# Substitutions in a minibinder against a bacterial YrdC-like domain-containing protein

Target, the YrdC-like protein: MIVKIYNENPNPREIERVVSILRDGGILIYPTDTIYGMGCDALNVRAVEKICDLKGINPQKSNLSIICNDLSAISEYAKVDTPTFKLMKRNLPGPFTFILPTTSSLPKIYKNKKTVGIRVPDNPIIREIARALGNPILNTSVKDEEEEIEYITDPELIHEKWSDIAEIVIDGGLGGIEPSTVIDCTSDEPVIVRQGKGVLNL

Starting 74-residue minibinder: GESPEERAEREARDAALHERIAPLEARVRVLMKFLAEIPDDGGNGVTVEEVDAAHAESERLQAEVDALEAKLGQ

The binder's first helix lies against target Leu71, Ser72, Ser75, Val80 and Phe85. The following loop reaches target Lys86 and Lys89, and the second helix meets target Lys79 and Thr82. Target Ser104 sits in a flanking loop. All substitutions are in the binder. Every structure here, and every gain, loss or tie, is a computational estimate rather than a measurement.

## Design 1: E25T+K33Y+D40F

In the first helix, Glu25 hydrogen-bonds to target Ser104 and Lys33 touches target Ser72; the loop's Asp40 forms a salt bridge with target Lys89. Predicted binding is far weaker. No reliable pose emerges, so contacts cannot explain the loss.

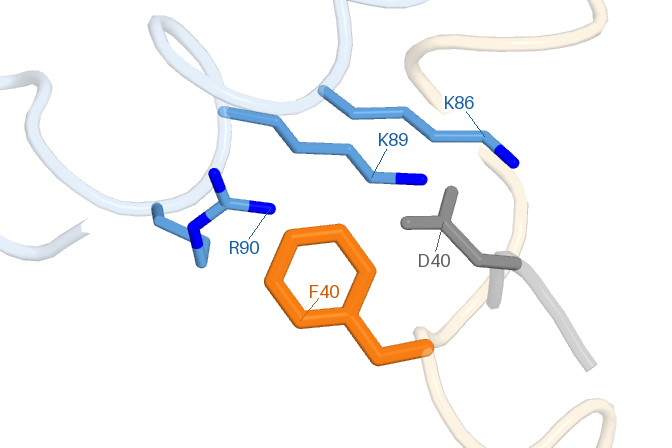
D40F overlaid on the earlier pose near target Lys86, Lys89 and Arg90, with the old side chain gray, the new orange and the target blue. Each close-up shows one of several predicted models, with close polar atoms joined by dashes; the text goes by what most predictions agree on, which may be fewer bonds.

## Design 2: E25L

Only Glu25, the partner of target Ser104, changes. This is a far better predicted binder and becomes the running best. Leucine merely grazes the target, but binder Arg29 gains a salt bridge with target Glu76. Removing a negative charge near Glu76 may be what helps.

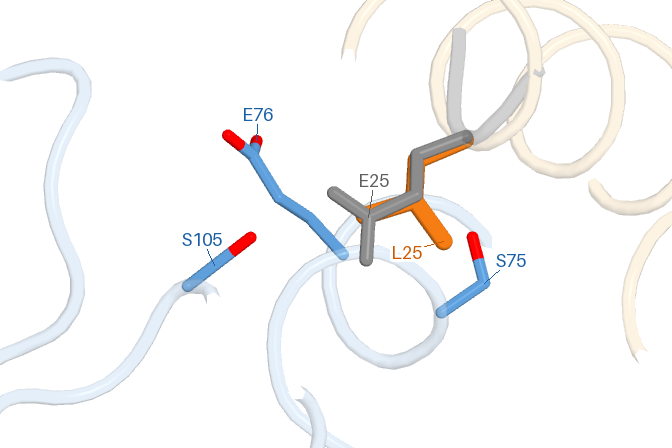
E25L near target Ser75, Glu76 and Ser105, with the old binder overlaid on the new pose.

## Design 3: R29N+M32Q+P39Y

Arg29 pairs with target Glu76, Met32 rests on target Val80 and Phe85, and Pro39 brushes target Lys89. The design is far inferior by the score and cannot be placed with confidence. Losing a charge pair and a hydrophobic side chain is plausibly costly.

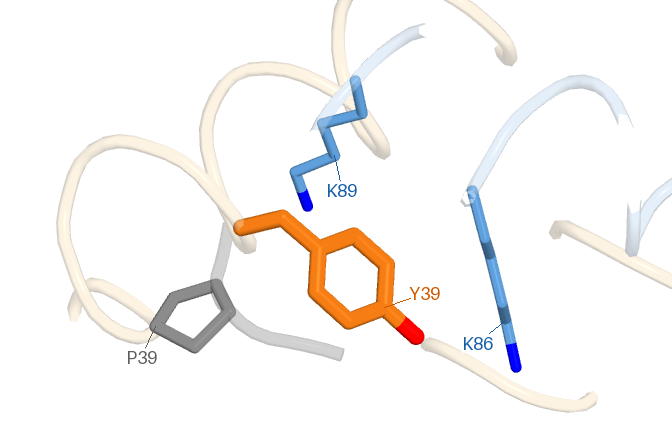
P39Y overlaid on the earlier pose near target Lys86 and Lys89.

## Design 4: L25K+E69I+L72P

Leu25 grazes target Glu76, and binder Leu72 grazes target Ser104. Glu69, in the second helix, pairs with target Lys79 and hydrogen-bonds to Ser104. The design is predicted to bind far worse. Lys25 gains hydrogen bonds to target Ser104 and Ser105, but Ile69 loses glutamate's polar contacts and Pro72 touches nothing consistently. Any of the three could contribute.

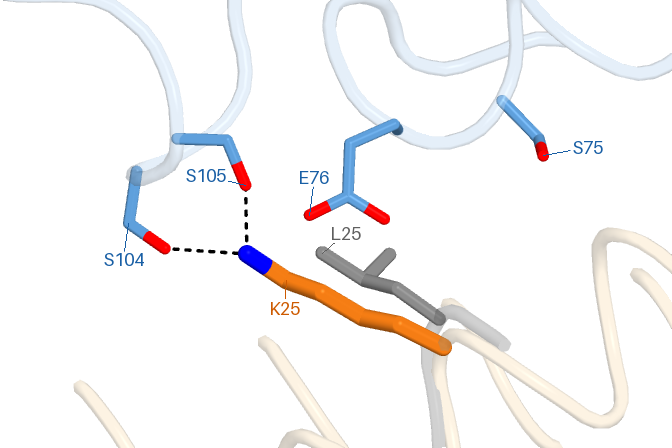
L25K near target Ser75, Glu76, Ser104 and Ser105.

## Design 5: D40Y

Asp40 lies against target Lys86 and pairs with Lys89. Predicted binding is much weaker. Tyrosine only skims Lys89, suggesting that these lysines favor a negative charge over a large ring.

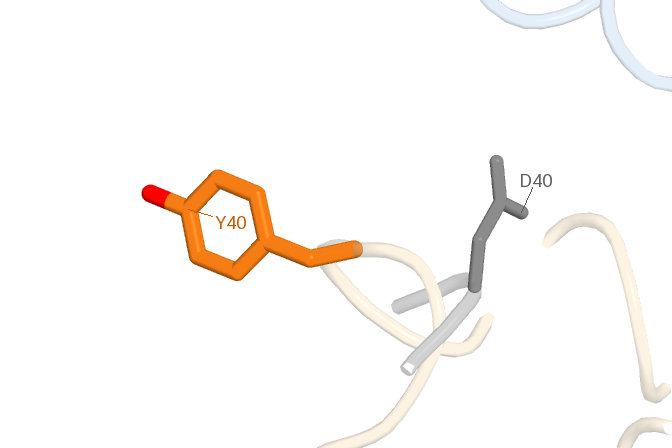
D40Y, with the old binder overlaid on the new pose and no target residue close enough to draw.

## Design 6: A36E+E59Y+D66E

Ala36 touches target Leu71, Glu59 hydrogen-bonds to target Thr82, and Asp66 pairs with target Lys79. This is a poorer predicted binder. Glu66 keeps the salt bridge, but Tyr59 loses steady contact, and Glu36, despite new hydrogen bonds to the target backbone, approaches target Asp70. Charge repulsion and the lost Thr82 bonds are likely costs.

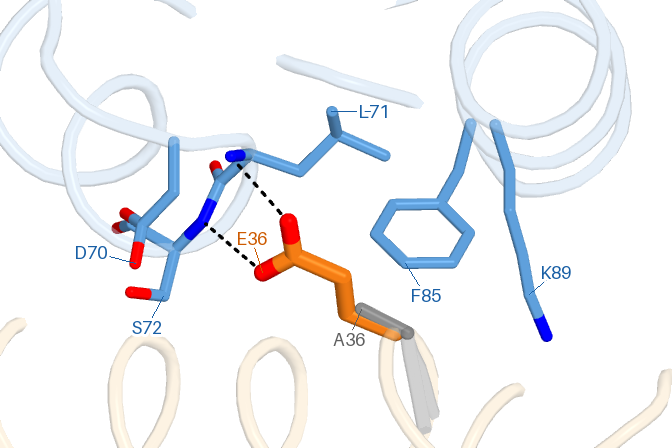
A36E near target Asp70, Leu71 and Ser72.

## Design 7: E69D

Glu69 spans target Lys79, Thr103 and Ser104. Shortening it is predicted to destabilize the complex. Aspartate still hydrogen-bonds to Ser104 but loses the salt bridge, so reach appears to matter even when charge is preserved.

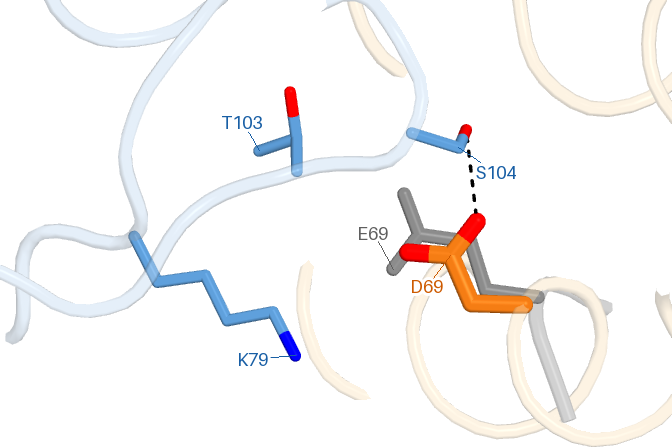
E69D near target Lys79, Thr103 and Ser104.

## Design 8: E69N

The same glutamate, paired with target Lys79, becomes a neutral amide. The design is predicted to bind far worse. Asparagine holds target Ser104 but forms no salt bridge. Since the similarly sized aspartate costs less, negative charge probably helps even without direct pairing.

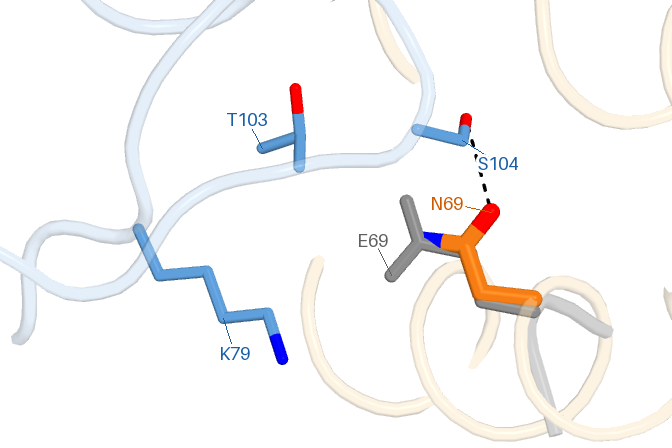
E69N near target Lys79, Thr103 and Ser104.

## Design 9: V28I+M32F+I38T

Val28 brushes target Ser75, Met32 contacts target Ser72, Val80 and Phe85, and Ile38's backbone hydrogen-bonds to target Lys89. Predicted binding is stronger, and all three substitutions enter the running best. Ile28 and Phe32 both settle against Ser75, Phe32 retains methionine's partners, and Thr38 keeps the backbone bond. Fuller packing probably explains the gain, though no substitution is isolated.

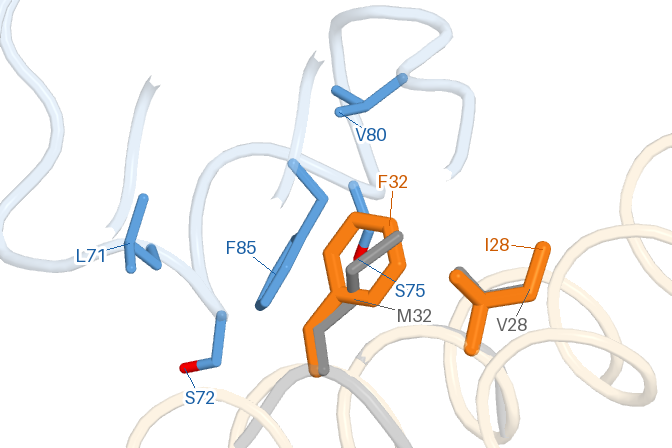
M32F+V28I near target Ser72, Ser75, Val80 and Phe85.

## Design 10: R29A+F32M

Arg29 contacts target Ser72, Ala73, Ser75 and Glu76, while Phe32 covers target Val80 and Phe85. The design is inferior by the score. Ala29 scarcely reaches the target, and Met32 lacks the ring's contact with Ser72. Either loss could loosen the first helix.

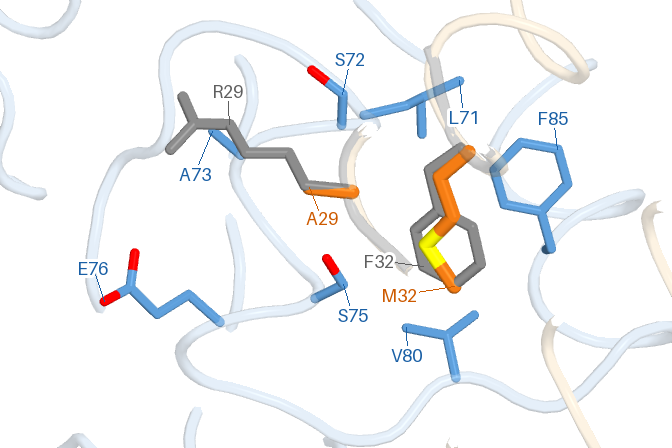
F32M+R29A near target Ser72, Glu76, Val80 and Phe85.

## Design 11: F32V

Phe32 sits against target Ser72, Ser75, Val80 and Phe85. Valine makes a far poorer predicted binder. It misses Val80, and binder Ile28 and Arg29 also lose packing. A short, branched side chain seems unable to fill this patch.

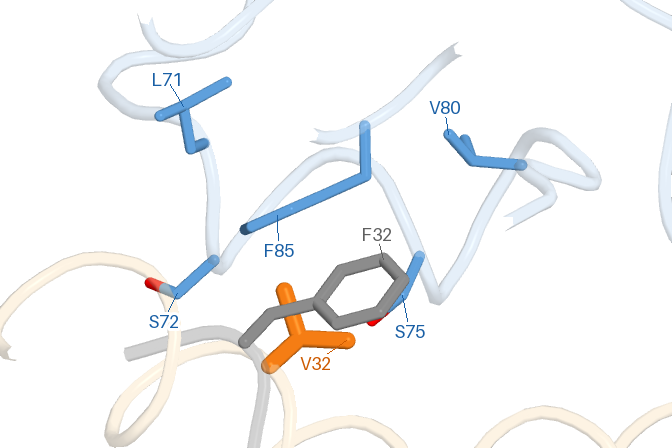
F32V near target Ser72, Ser75, Val80 and Phe85.

## Design 12: I28R

Ile28 rests on target Ser75. Predicted binding is about the same, and the running best keeps isoleucine. Arginine preserves the packing and adds a hydrogen bond to Ser75's backbone, perhaps offset by the cost of ordering a flexible side chain.

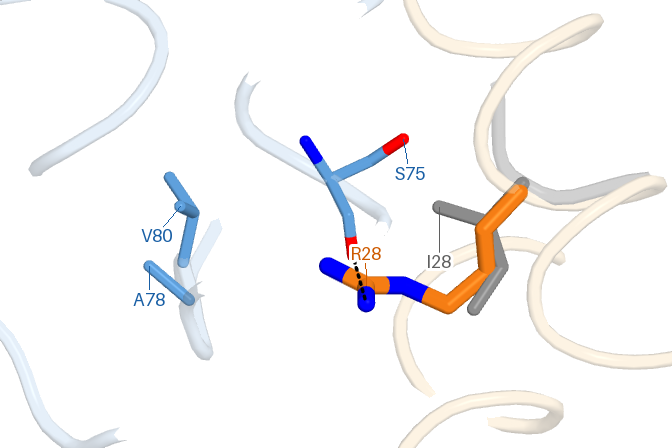
I28R near target Ser75, Ala78 and Val80.

## Design 13: T38I+D66T

Thr38's backbone bonds to target Lys89, and Asp66 pairs with target Lys79. The substitutions are predicted to stabilize the complex, and both join the running best. The restored Ile38 keeps its backbone bond, Thr66 trades the salt bridge for a hydrogen bond, and binder Gln62 regains a hydrogen bond to target Val80's backbone. These contacts do not reveal which substitution helps.

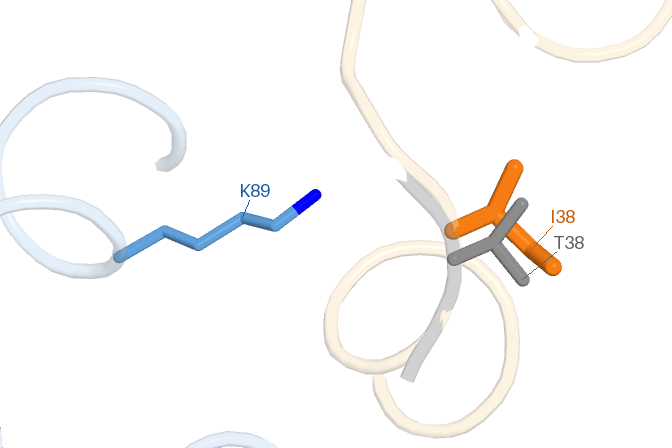
T38I near target Lys89.

## Design 14: F32H+D40S

Phe32 covers target Val80 and Phe85, while Asp40 pairs with target Lys89. Predicted binding is far weaker. Histidine touches the same residues as phenylalanine, but serine loses the salt bridge. The missing charge probably hurts, and a polar ring may suit the hydrophobic patch less well.

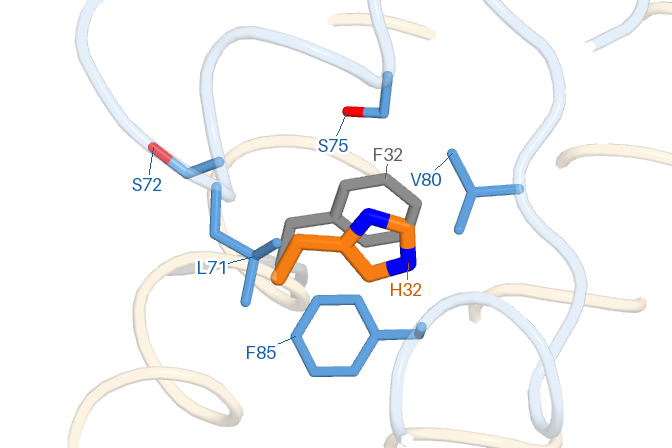
F32H near target Ser72, Ser75, Val80 and Phe85.

## Design 15: L25R+R29Y+E69Q

Leu25 now rests on target Glu76, Arg29 contacts target Ser72, Ala73 and Ser75, and Glu69 pairs with target Lys79. The design is predicted to bind worse. Arg25 gains a salt bridge with Glu76, but Tyr29 keeps only Ser72 and Gln69 loses Lys79. The losses apparently outweigh the gain.

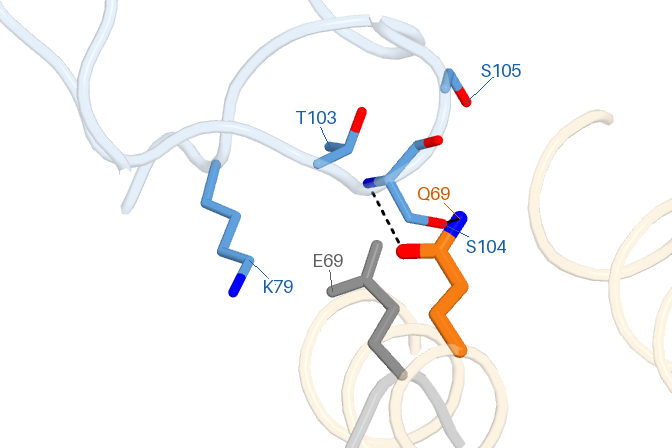
E69Q near target Lys79, Thr103, Ser104 and Ser105.

## Design 16: I28H+F32W+A36F

Ile28 touches target Ser75, Phe32 covers target Val80 and Phe85, and Ala36 meets target Leu71. The design is inferior by the score. Those contacts persist and Trp32 adds target Leu71 and Ile74, while binder Arg29 loses its backbone bond to Ser75. Crowding is possible, but the contacts give no clear cause.

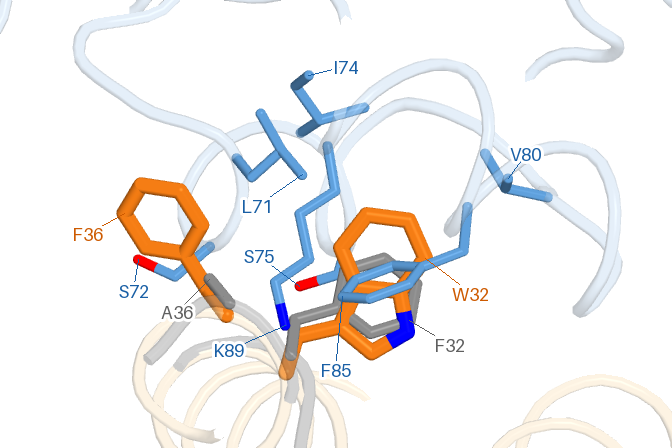
F32W+A36F near target Leu71, Ile74, Val80 and Phe85.

## Design 17: D40M+E69R

Asp40 and Glu69 pair with target Lys89 and Lys79, respectively. This is a much poorer predicted binder. Met40 lies against target Lys89 and Arg90, and Arg69 hydrogen-bonds to target Ser104 and Ser105. Both salt bridges vanish, however, which likely accounts for the drop.

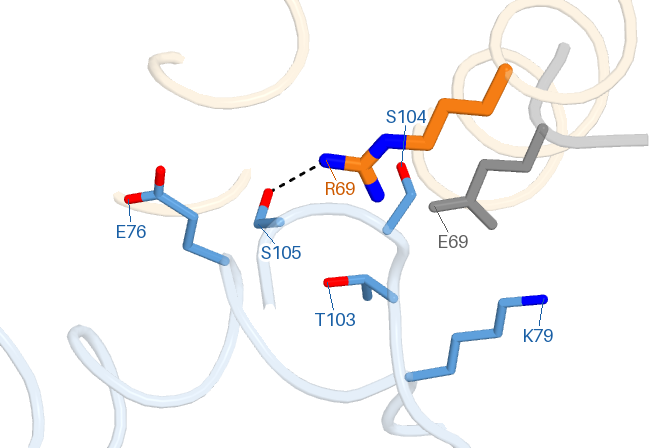
E69R near target Lys79, Ser104 and Ser105.

## Design 18: I28V+F32W

Ile28 and Phe32 share target Ser75, with the ring also covering target Val80 and Phe85. Predicted binding is essentially unchanged, so the running best stands. Val28 keeps Ser75 and Trp32 adds target Ile74, while binder Arg29 loses its backbone bond. Tryptophan seems tolerable, which points tentatively to His28 or Phe36 as the problem in design 16.

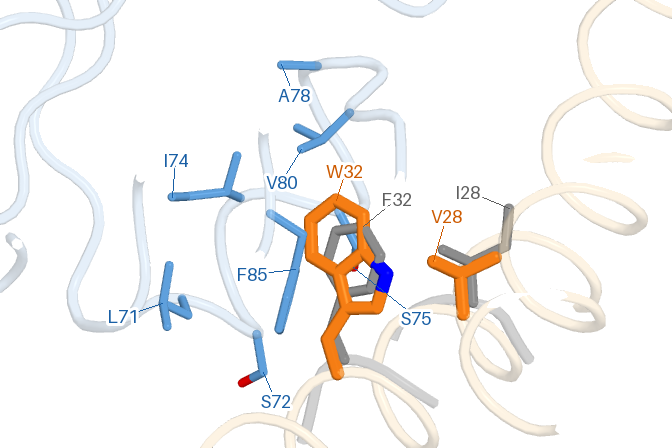
F32W+I28V near target Ile74, Ser75, Val80 and Phe85.

## The overall best

Design 13 ranks highest. It differs from the start by E25L+V28I+M32F+D66T and is predicted to bind far better, with a confidently modelled interface.

Final sequence: GESPEERAEREARDAALHERIAPLLARIRVLFKFLAEIPDDGGNGVTVEEVDAAHAESERLQAEVTALEAKLGQ

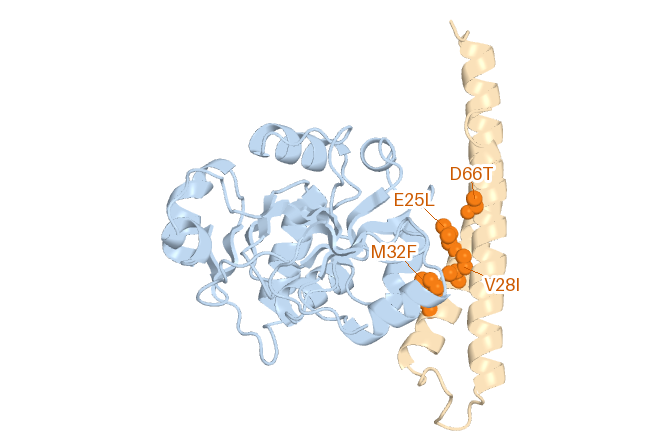
The final complex, with the target pale blue, the binder pale orange and side chains that differ from the start as orange spheres.

## What this target wants

The predictions favor a hydrophobic center flanked by acidic anchors. Binder position 32 suits a large, hydrophobic aromatic side chain against target Val80 and Phe85. Position 40 favors aspartate beside target Lys86 and Lys89, and position 69 favors glutamate, long enough to link target Lys79 and Ser104.

Around these, the predictions prefer leucine to glutamate at binder position 25, while position 28 tolerates several side chains. They also support keeping binder Arg29, Ala36, Glu59 and Thr66, although that evidence comes only from combined substitutions.

The changes to avoid, by these predictions, are removing either acidic anchor, shrinking position 32 to valine and, less certainly, placing an acid beside target Asp70.